Mutating a minibinder against a Vibrio Inovirus Gp2 family protein

The target was an Inovirus Gp2 family protein from Vibrio, or possibly one domain of it.

Target sequence: MIITGGYFLLSKQPNLDNRCRSFPPETMKKHQTNSPFIRHRDRVYKVNSGPQKPIFTHQLRKILEQLDALESHHYRVLVVLFNLHMPFYTIGNQVMTKFLNKVRYDLSKHYKLTRLGYTWCRERNNADNQHYHFVLMIDGSKVQHPKKLLRILREIWYACSNGGHLQRLNNCFYLLKRGDEMVRAEVTYRISYLAKVNTKQSREGLTNDYGCSRLKSVGQ

Starting minibinder: MKIPPEERQDILLYALIAQLRNAVDAGDTARAREVLGEIADHKEAHPDNYELHKPDVLSTVNQ

The two are predicted to dock like this:
Amino acid sequence: MIITGGYFLLSKQPNLDNRCRSFPPETMKKHQTNSPFIRHRDRVYKVNSGPQKPIFTHQLRKILEQLDALESHHYRVLVVLFNLHMPFYTIGNQVMTKFLNKVRYDLSKHYKLTRLGYTWCRERNNADNQHYHFVLMIDGSKVQHPKKLLRILREIWYACSNGGHLQRLNNCFYLLKRGDEMVRAEVTYRISYLAKVNTKQSREGLTNDYGCSRLKSVGQ
Amino acid sequence: MKIPPEERQDILLYALIAQLRNAVDAGDTARAREVLGEIADHKEAHPDNYELHKPDVLSTVNQ
């Protein structure tokens, strides 16, 4: 029982339909699932979703495709999770563009990285402290110990955000080797959180509160 | 963001199912037998979790 395509979620339809522009706004909803399991490339993964924790299926697919892309290019993938806090509120997310540009430049020089995989999402709470969940996916042969990496990222964020801080998470990194299904399953659960539906974000539907790299797998 | 213990049981089982599928796809019968033993160990340790997800285990074995 193998489903061709490898991008099939437990939802029967791909969630790519935010292009319905000639209809009232209620017809432009992104597809969601509350299933705690998804199918990706003929494998089932436990994800951080449930009846009161829906996730966007299109966003989840983009995230998992980036992990796939990194694995297609690299035998070892270092996956690092951390939060980024702003010292003040902004409507948009231009700080993330600044951060990613500087991260790409500095990491390519320091570690000689040729690819940068990432996904992030913004948490919109009622506090004045805007923050982001961030996942970085990079060549694990170039970086094996995340302590120095996290220090570099903290300094970049402080500069880009004009005084914000990087929050280190428990179990903040995974070294995924190609074929290691146990680590892949754990990583998939952890990074699926970044596809969560944010109710404040859905008010307007057009705020870009999600980011994801666009790397192609080998042979694409 | 610690993975809750109940979620970890599901994660472990489906990682084993994925390993079984990989071994079957590769024709690696020795590895497939190893993984089936690990699935049997999971059934002994977490019988309710195994029964909940048994259809996916059986569909992988029966292909």

Every structure and outcome here is a computed prediction, and none was measured.

1. P4D+N22Y changed the binder's loop residue Pro4, which rested against target Tyr189, and Asn22 in helix 1, which hydrogen-bonded to target Arg43 and Glu181. The mutant was expected to be a much weaker binder than the start. It could not be placed reliably on the target. Losing the hydrogen bonds may have mattered, but either mutation could have been responsible.

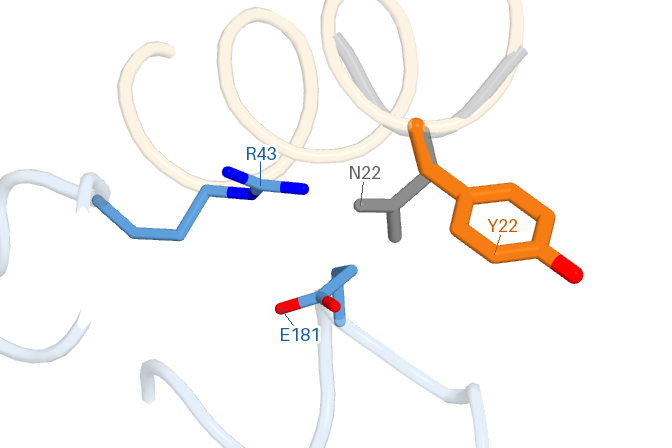
N22Y is overlaid on the earlier pose, with the old side chain in gray, the new one in orange and target Arg43 and Glu181 in blue. The close-ups each come from a single predicted structure, whose polar contacts are dashed; the discussion ignores those that don't recur across predictions.

2. R21V replaced a helix 1 arginine that lay against target Arg43 despite their shared positive charge. The mutation was predicted to diminish binding sharply, and no dependable binding arrangement emerged. Arginine's long side chain may have supplied packing worth more than the repulsion cost, and valine is also less suited to helices.

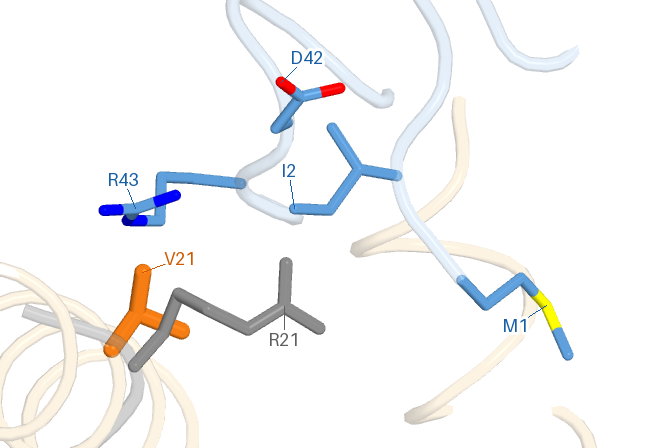
R21V is overlaid on the earlier pose near target Asp42 and Arg43.

3. L12F+A15K altered two helix 1 residues that both touched target Met182. A far weaker binder was expected, and its position on the target was uncertain. Either larger side chain could have crowded the methionine, and lysine would also have brought charge to a nonpolar contact.

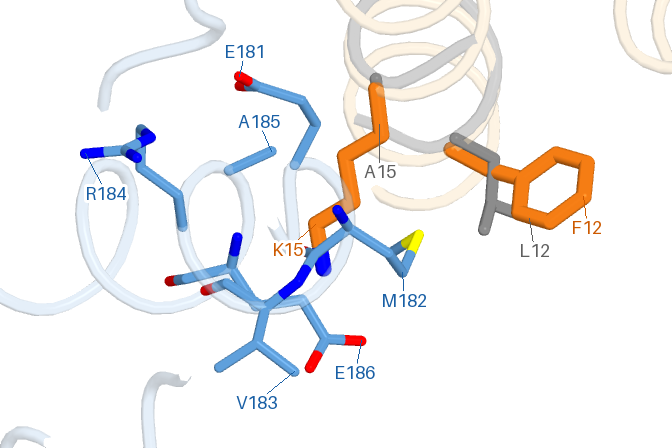
L12F+A15K is overlaid on the earlier pose beside target residues Glu181 through Glu186.

4. E7D shortened a helix 1 glutamate that formed a salt bridge with target Lys46 and touched target Tyr189. This was predicted to boost binding greatly. Asp7 kept those contacts and added a hydrogen bond to Tyr189, although binder Met1 lost its backbone hydrogen bond to target Arg190. The shorter side chain probably positioned its carboxylate to serve both partners. The mutant became the best design so far.

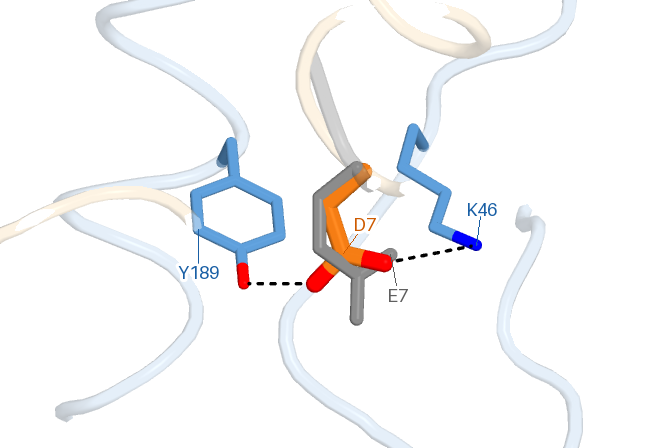
E7D is shown with target Lys46 and Tyr189.

5. L12T+D56E changed binder Leu12, which touched target Met182, and Asp56 in helix 3, which had no lasting target contact. The pair was expected to make a stronger binder. Thr12 still met Met182, while Glu56 formed a salt bridge with target Arg39. Glutamate's extra reach is a plausible explanation, though neither mutation was tested alone. Both were carried forward with E7D.

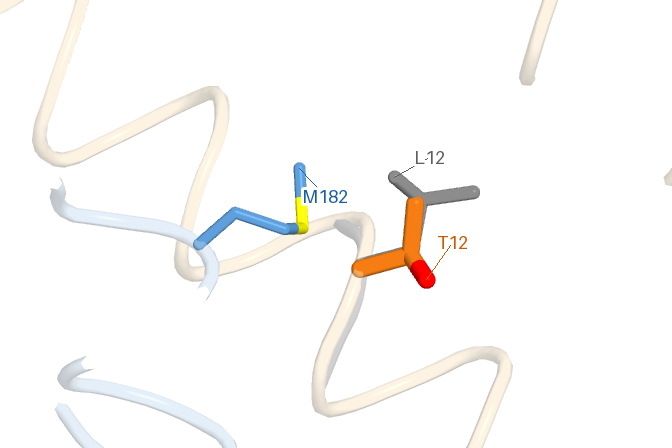
L12T is shown with target Met182.

6. N22Y, now on its own, replaced the binder asparagine that hydrogen-bonded to target Arg43 and Glu181. Against the best design so far, it was predicted to diminish binding severely. Tyr22 made neither bond and only grazed Arg43, suggesting that the ring was too bulky for a site suited to a small amide.

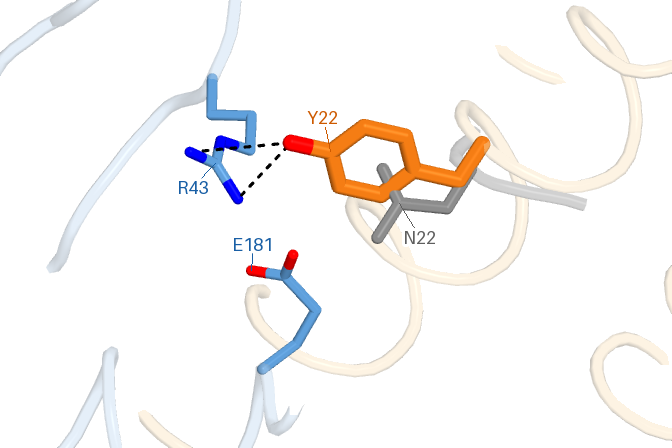
N22Y is shown with target Arg43 and Glu181.

7. A18S+H53F changed Ala18 in helix 1, which sat against target Glu181, and His53 in helix 3, which leaned on target Phe37. This mutant was expected to be a weaker binder. Both new residues kept those partners, but the binder shifted and its Arg21 gained a hydrogen bond to the backbone of target Asp42. These contacts did not explain the decline or single out either mutation.

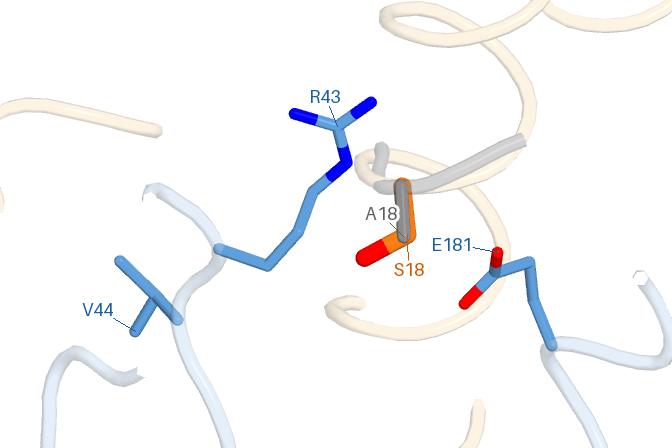
A18S is shown with target Arg43, Val44 and Glu181.

8. N22Q lengthened the binder amide that bridged target Arg43 and Glu181 by one carbon. The change was predicted to diminish binding. Gln22 hydrogen-bonded to the backbone of target Gly179 instead, while binder Ile11, Thr12 and Asp25 lost their respective contacts with target Glu186, Met182 and Arg43. The amide apparently needed asparagine's length to reach its original partners.

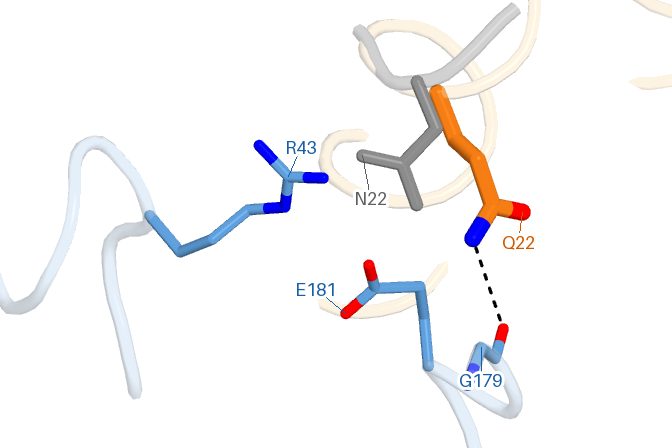
N22Q is shown with target Arg43, Gly179 and Glu181.

9. P55H replaced a helix 3 proline that only brushed target Gln13. Predicted binding was essentially unchanged. His55 found no consistent partner on the target, so this position probably contributed little to the interface. Proline was retained.

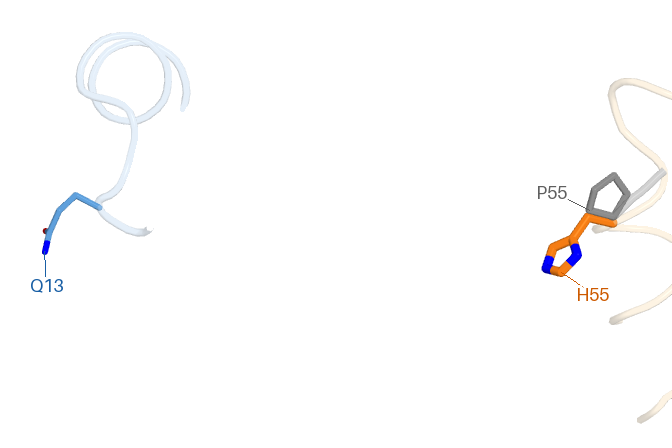
P55H is shown with target Gln13.

10. N22L put a nonpolar side chain of similar size in place of the asparagine bonded to target Arg43 and Glu181. The result was expected to be a weaker binder. Leu22 touched both residues but could not hydrogen-bond to them, and binder Arg21 and Asp25 lost their contacts with Arg43. Filling the space seemed insufficient between these charged groups.

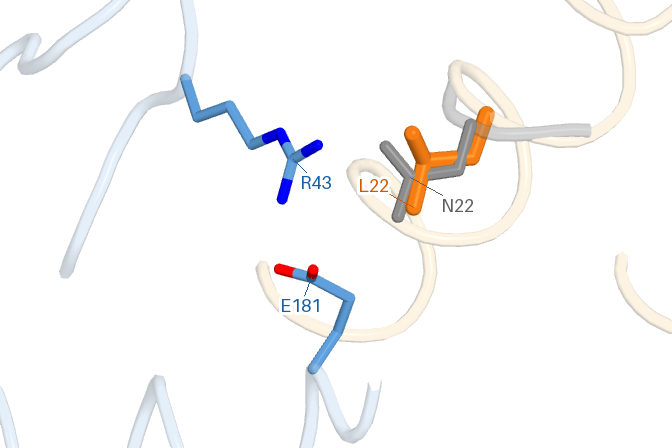
N22L is shown with target Arg43 and Glu181.

11. I11V trimmed one carbon from a helix 1 isoleucine nestled among target Lys46, Ala185, Glu186 and Tyr189. This was predicted to diminish binding. Val11 kept the same neighbors, while binder Pro4 settled against Tyr189 and binder Leu16 lost contact with target Met182. Valine probably filled the hollow less completely.

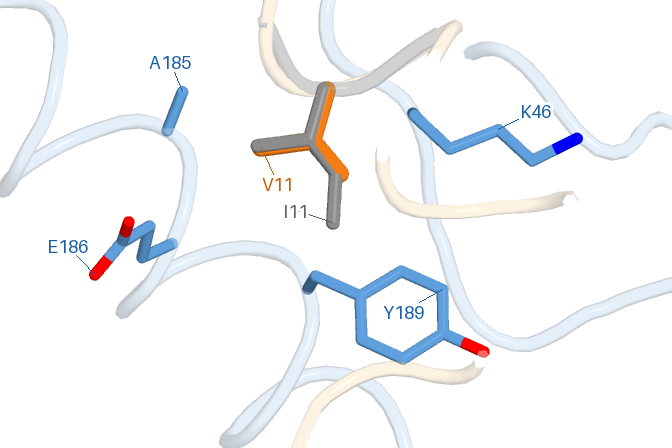
I11V is shown with target Lys46, Ala185, Glu186 and Tyr189.

12. Y14L replaced a helix 1 tyrosine that touched target Pro14, Phe37 and Val44. The mutant was expected to be a stronger binder. Leu14 left Pro14, kept the other partners and reached target Tyr45 and Lys46. In helix 3, Leu52 met target Phe37, His53 hydrogen-bonded to target Tyr7, and Glu56 rested against that tyrosine, while helix 1 gave up some contacts with target Met182 and Glu186. The more compact leucine may have seated the binder better against the target's strands. Y14L joined the best design so far.

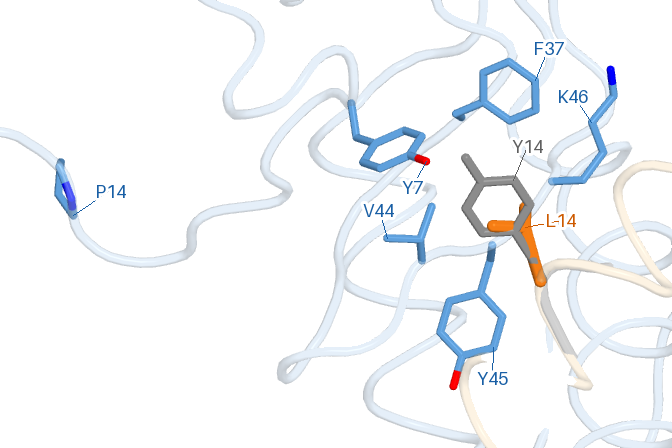
Y14L is shown with target Tyr7, Pro14, Phe37, Val44, Tyr45 and Lys46.

13. P4M changed the binder's loop proline, by then only in light contact with target Tyr189. It was predicted to diminish binding greatly. Met4 had no lasting target contact, and the binder shifted. Its Ile11 regained target Glu186, but Arg21 lost its packing against target Arg43, and Asn22 its hydrogen bond to target Glu181. Proline's rigidity may have mattered more than its direct contact.

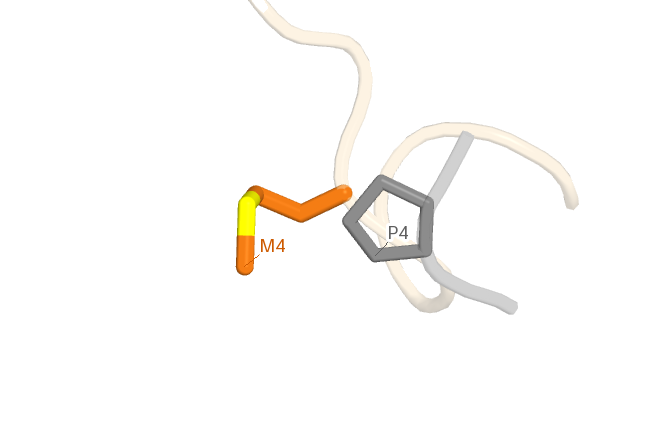
P4M is shown with the old binder overlaid on the new pose.

14. Q19M exchanged a helix 1 glutamine that lay against target Glu181. The mutant was expected to bind about as well as the best design so far and was not kept. Met19 touched the same glutamate, and binder Ile11 and Asp25 regained contacts with target Glu186 and Arg43, respectively. The amide at this position seemed dispensable.

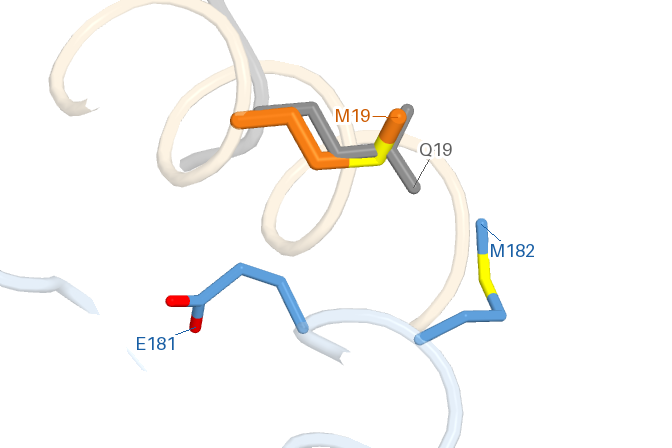
Q19M is shown with target Glu181 and Met182.

15. D10E extended a helix 1 aspartate that touched target Phe37 and formed a salt bridge with target Lys46. A weaker binder was expected. Glu10 preserved both interactions, and binder Met1, Pro4 and Asp25 even gained contacts, so the contacts did not account for the outcome. A longer, more flexible side chain may have been costlier to hold in place.

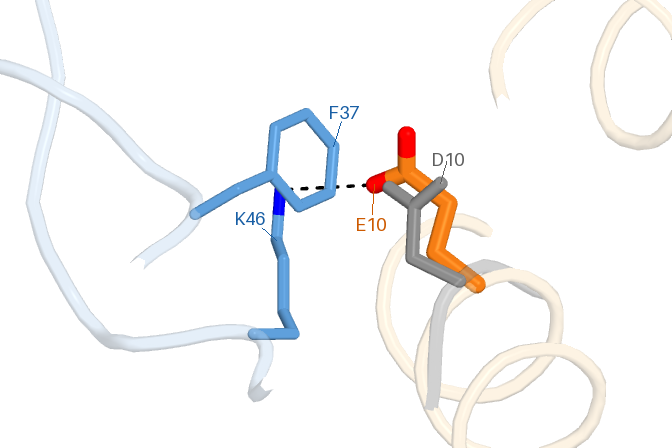
D10E is shown with target Phe37 and Lys46.

16. L14K+R21P changed binder Leu14, seated against target Phe37, Val44, Tyr45 and Lys46, and binder Arg21, which touched target Arg43 and lay near target Arg39. Together they were predicted to diminish binding drastically, leaving no trustworthy model of the complex. Lysine would have put positive charge on a largely nonpolar patch beside Lys46, and proline could have disrupted helix 1. Either might have been enough.

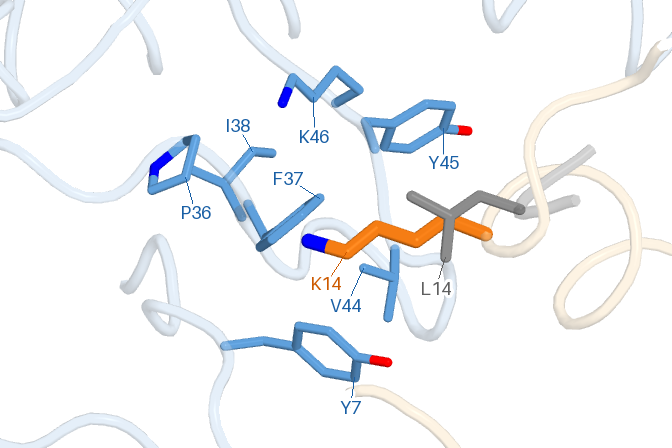
L14K is overlaid on the earlier pose near target Phe37, Val44, Tyr45 and Lys46.

17. D7M+T12F replaced binder Asp7, which bonded to target Lys46 and Tyr189, and binder Thr12, which skimmed target Met182. This mutant was expected to be a much weaker binder, and its placement on the target was unresolved. Methionine could not have supplied aspartate's salt bridge, and phenylalanine may have crowded Met182, but their effects could not be separated.

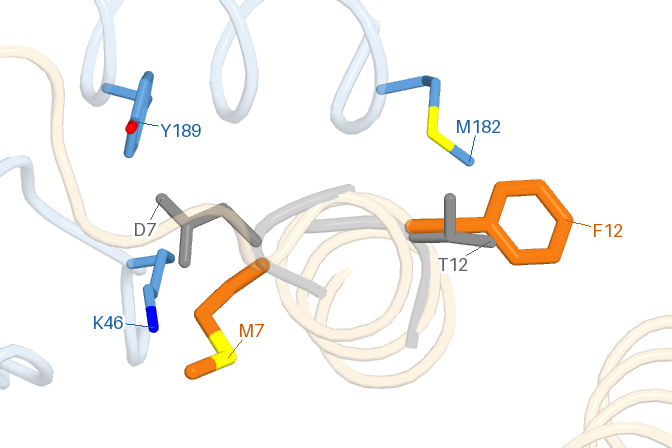
D7M+T12F is overlaid on the earlier pose with target Lys46, Met182 and Tyr189.

The best design overall carried E7D+L12T+Y14L+D56E. It was expected to be a much stronger binder than the start, and its interface was modelled with confidence.

Final sequence: MKIPPEDRQDITLLALIAQLRNAVDAGDTARAREVLGEIADHKEAHPDNYELHKPEVLSTVNQ

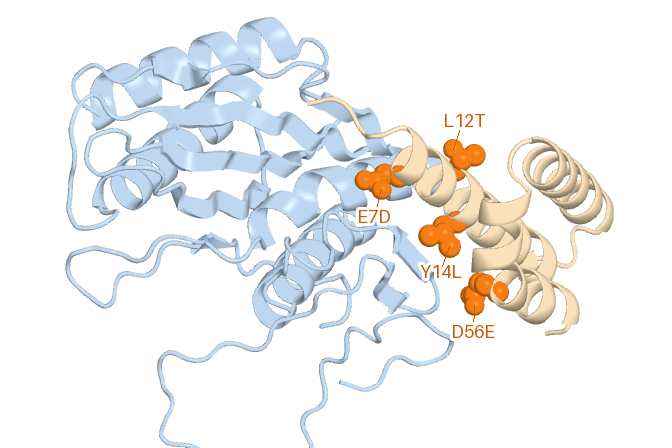
The final complex is shown with the target in pale blue, the binder in pale orange and the side chains changed by E7D+L12T+Y14L+D56E as orange spheres.

The predictions favored an interface carried mainly by binder helix 1, with an aliphatic center. Ile11 fitted among target Lys46, Ala185 and Tyr189, and Leu14 against target Phe37 and Val44 through Lys46. Around this center, they favored short polar side chains on the binder: Asp7 and Asp10 to pair with target Lys46, with Asp7 also bonding to Tyr189, and Asn22 to bridge target Arg43 and Glu181. Binder Pro4 and Arg21 were worth keeping despite their unpromising contacts. Helix 3 added support through Leu52 and His53 against target Phe37, and probably through Glu56's salt bridge with target Arg39. Binder positions 19 and 55 each tolerated the one substitution tried.

The predictions disfavored longer acids at binder positions 7 and 10, valine at 11 or 21, methionine at 4, and longer, aromatic or nonpolar replacements for Asn22. Phenylalanine at 12, lysine at 14 or 15, methionine at 7 and proline at 21 also looked risky, though each was tried only alongside another mutation.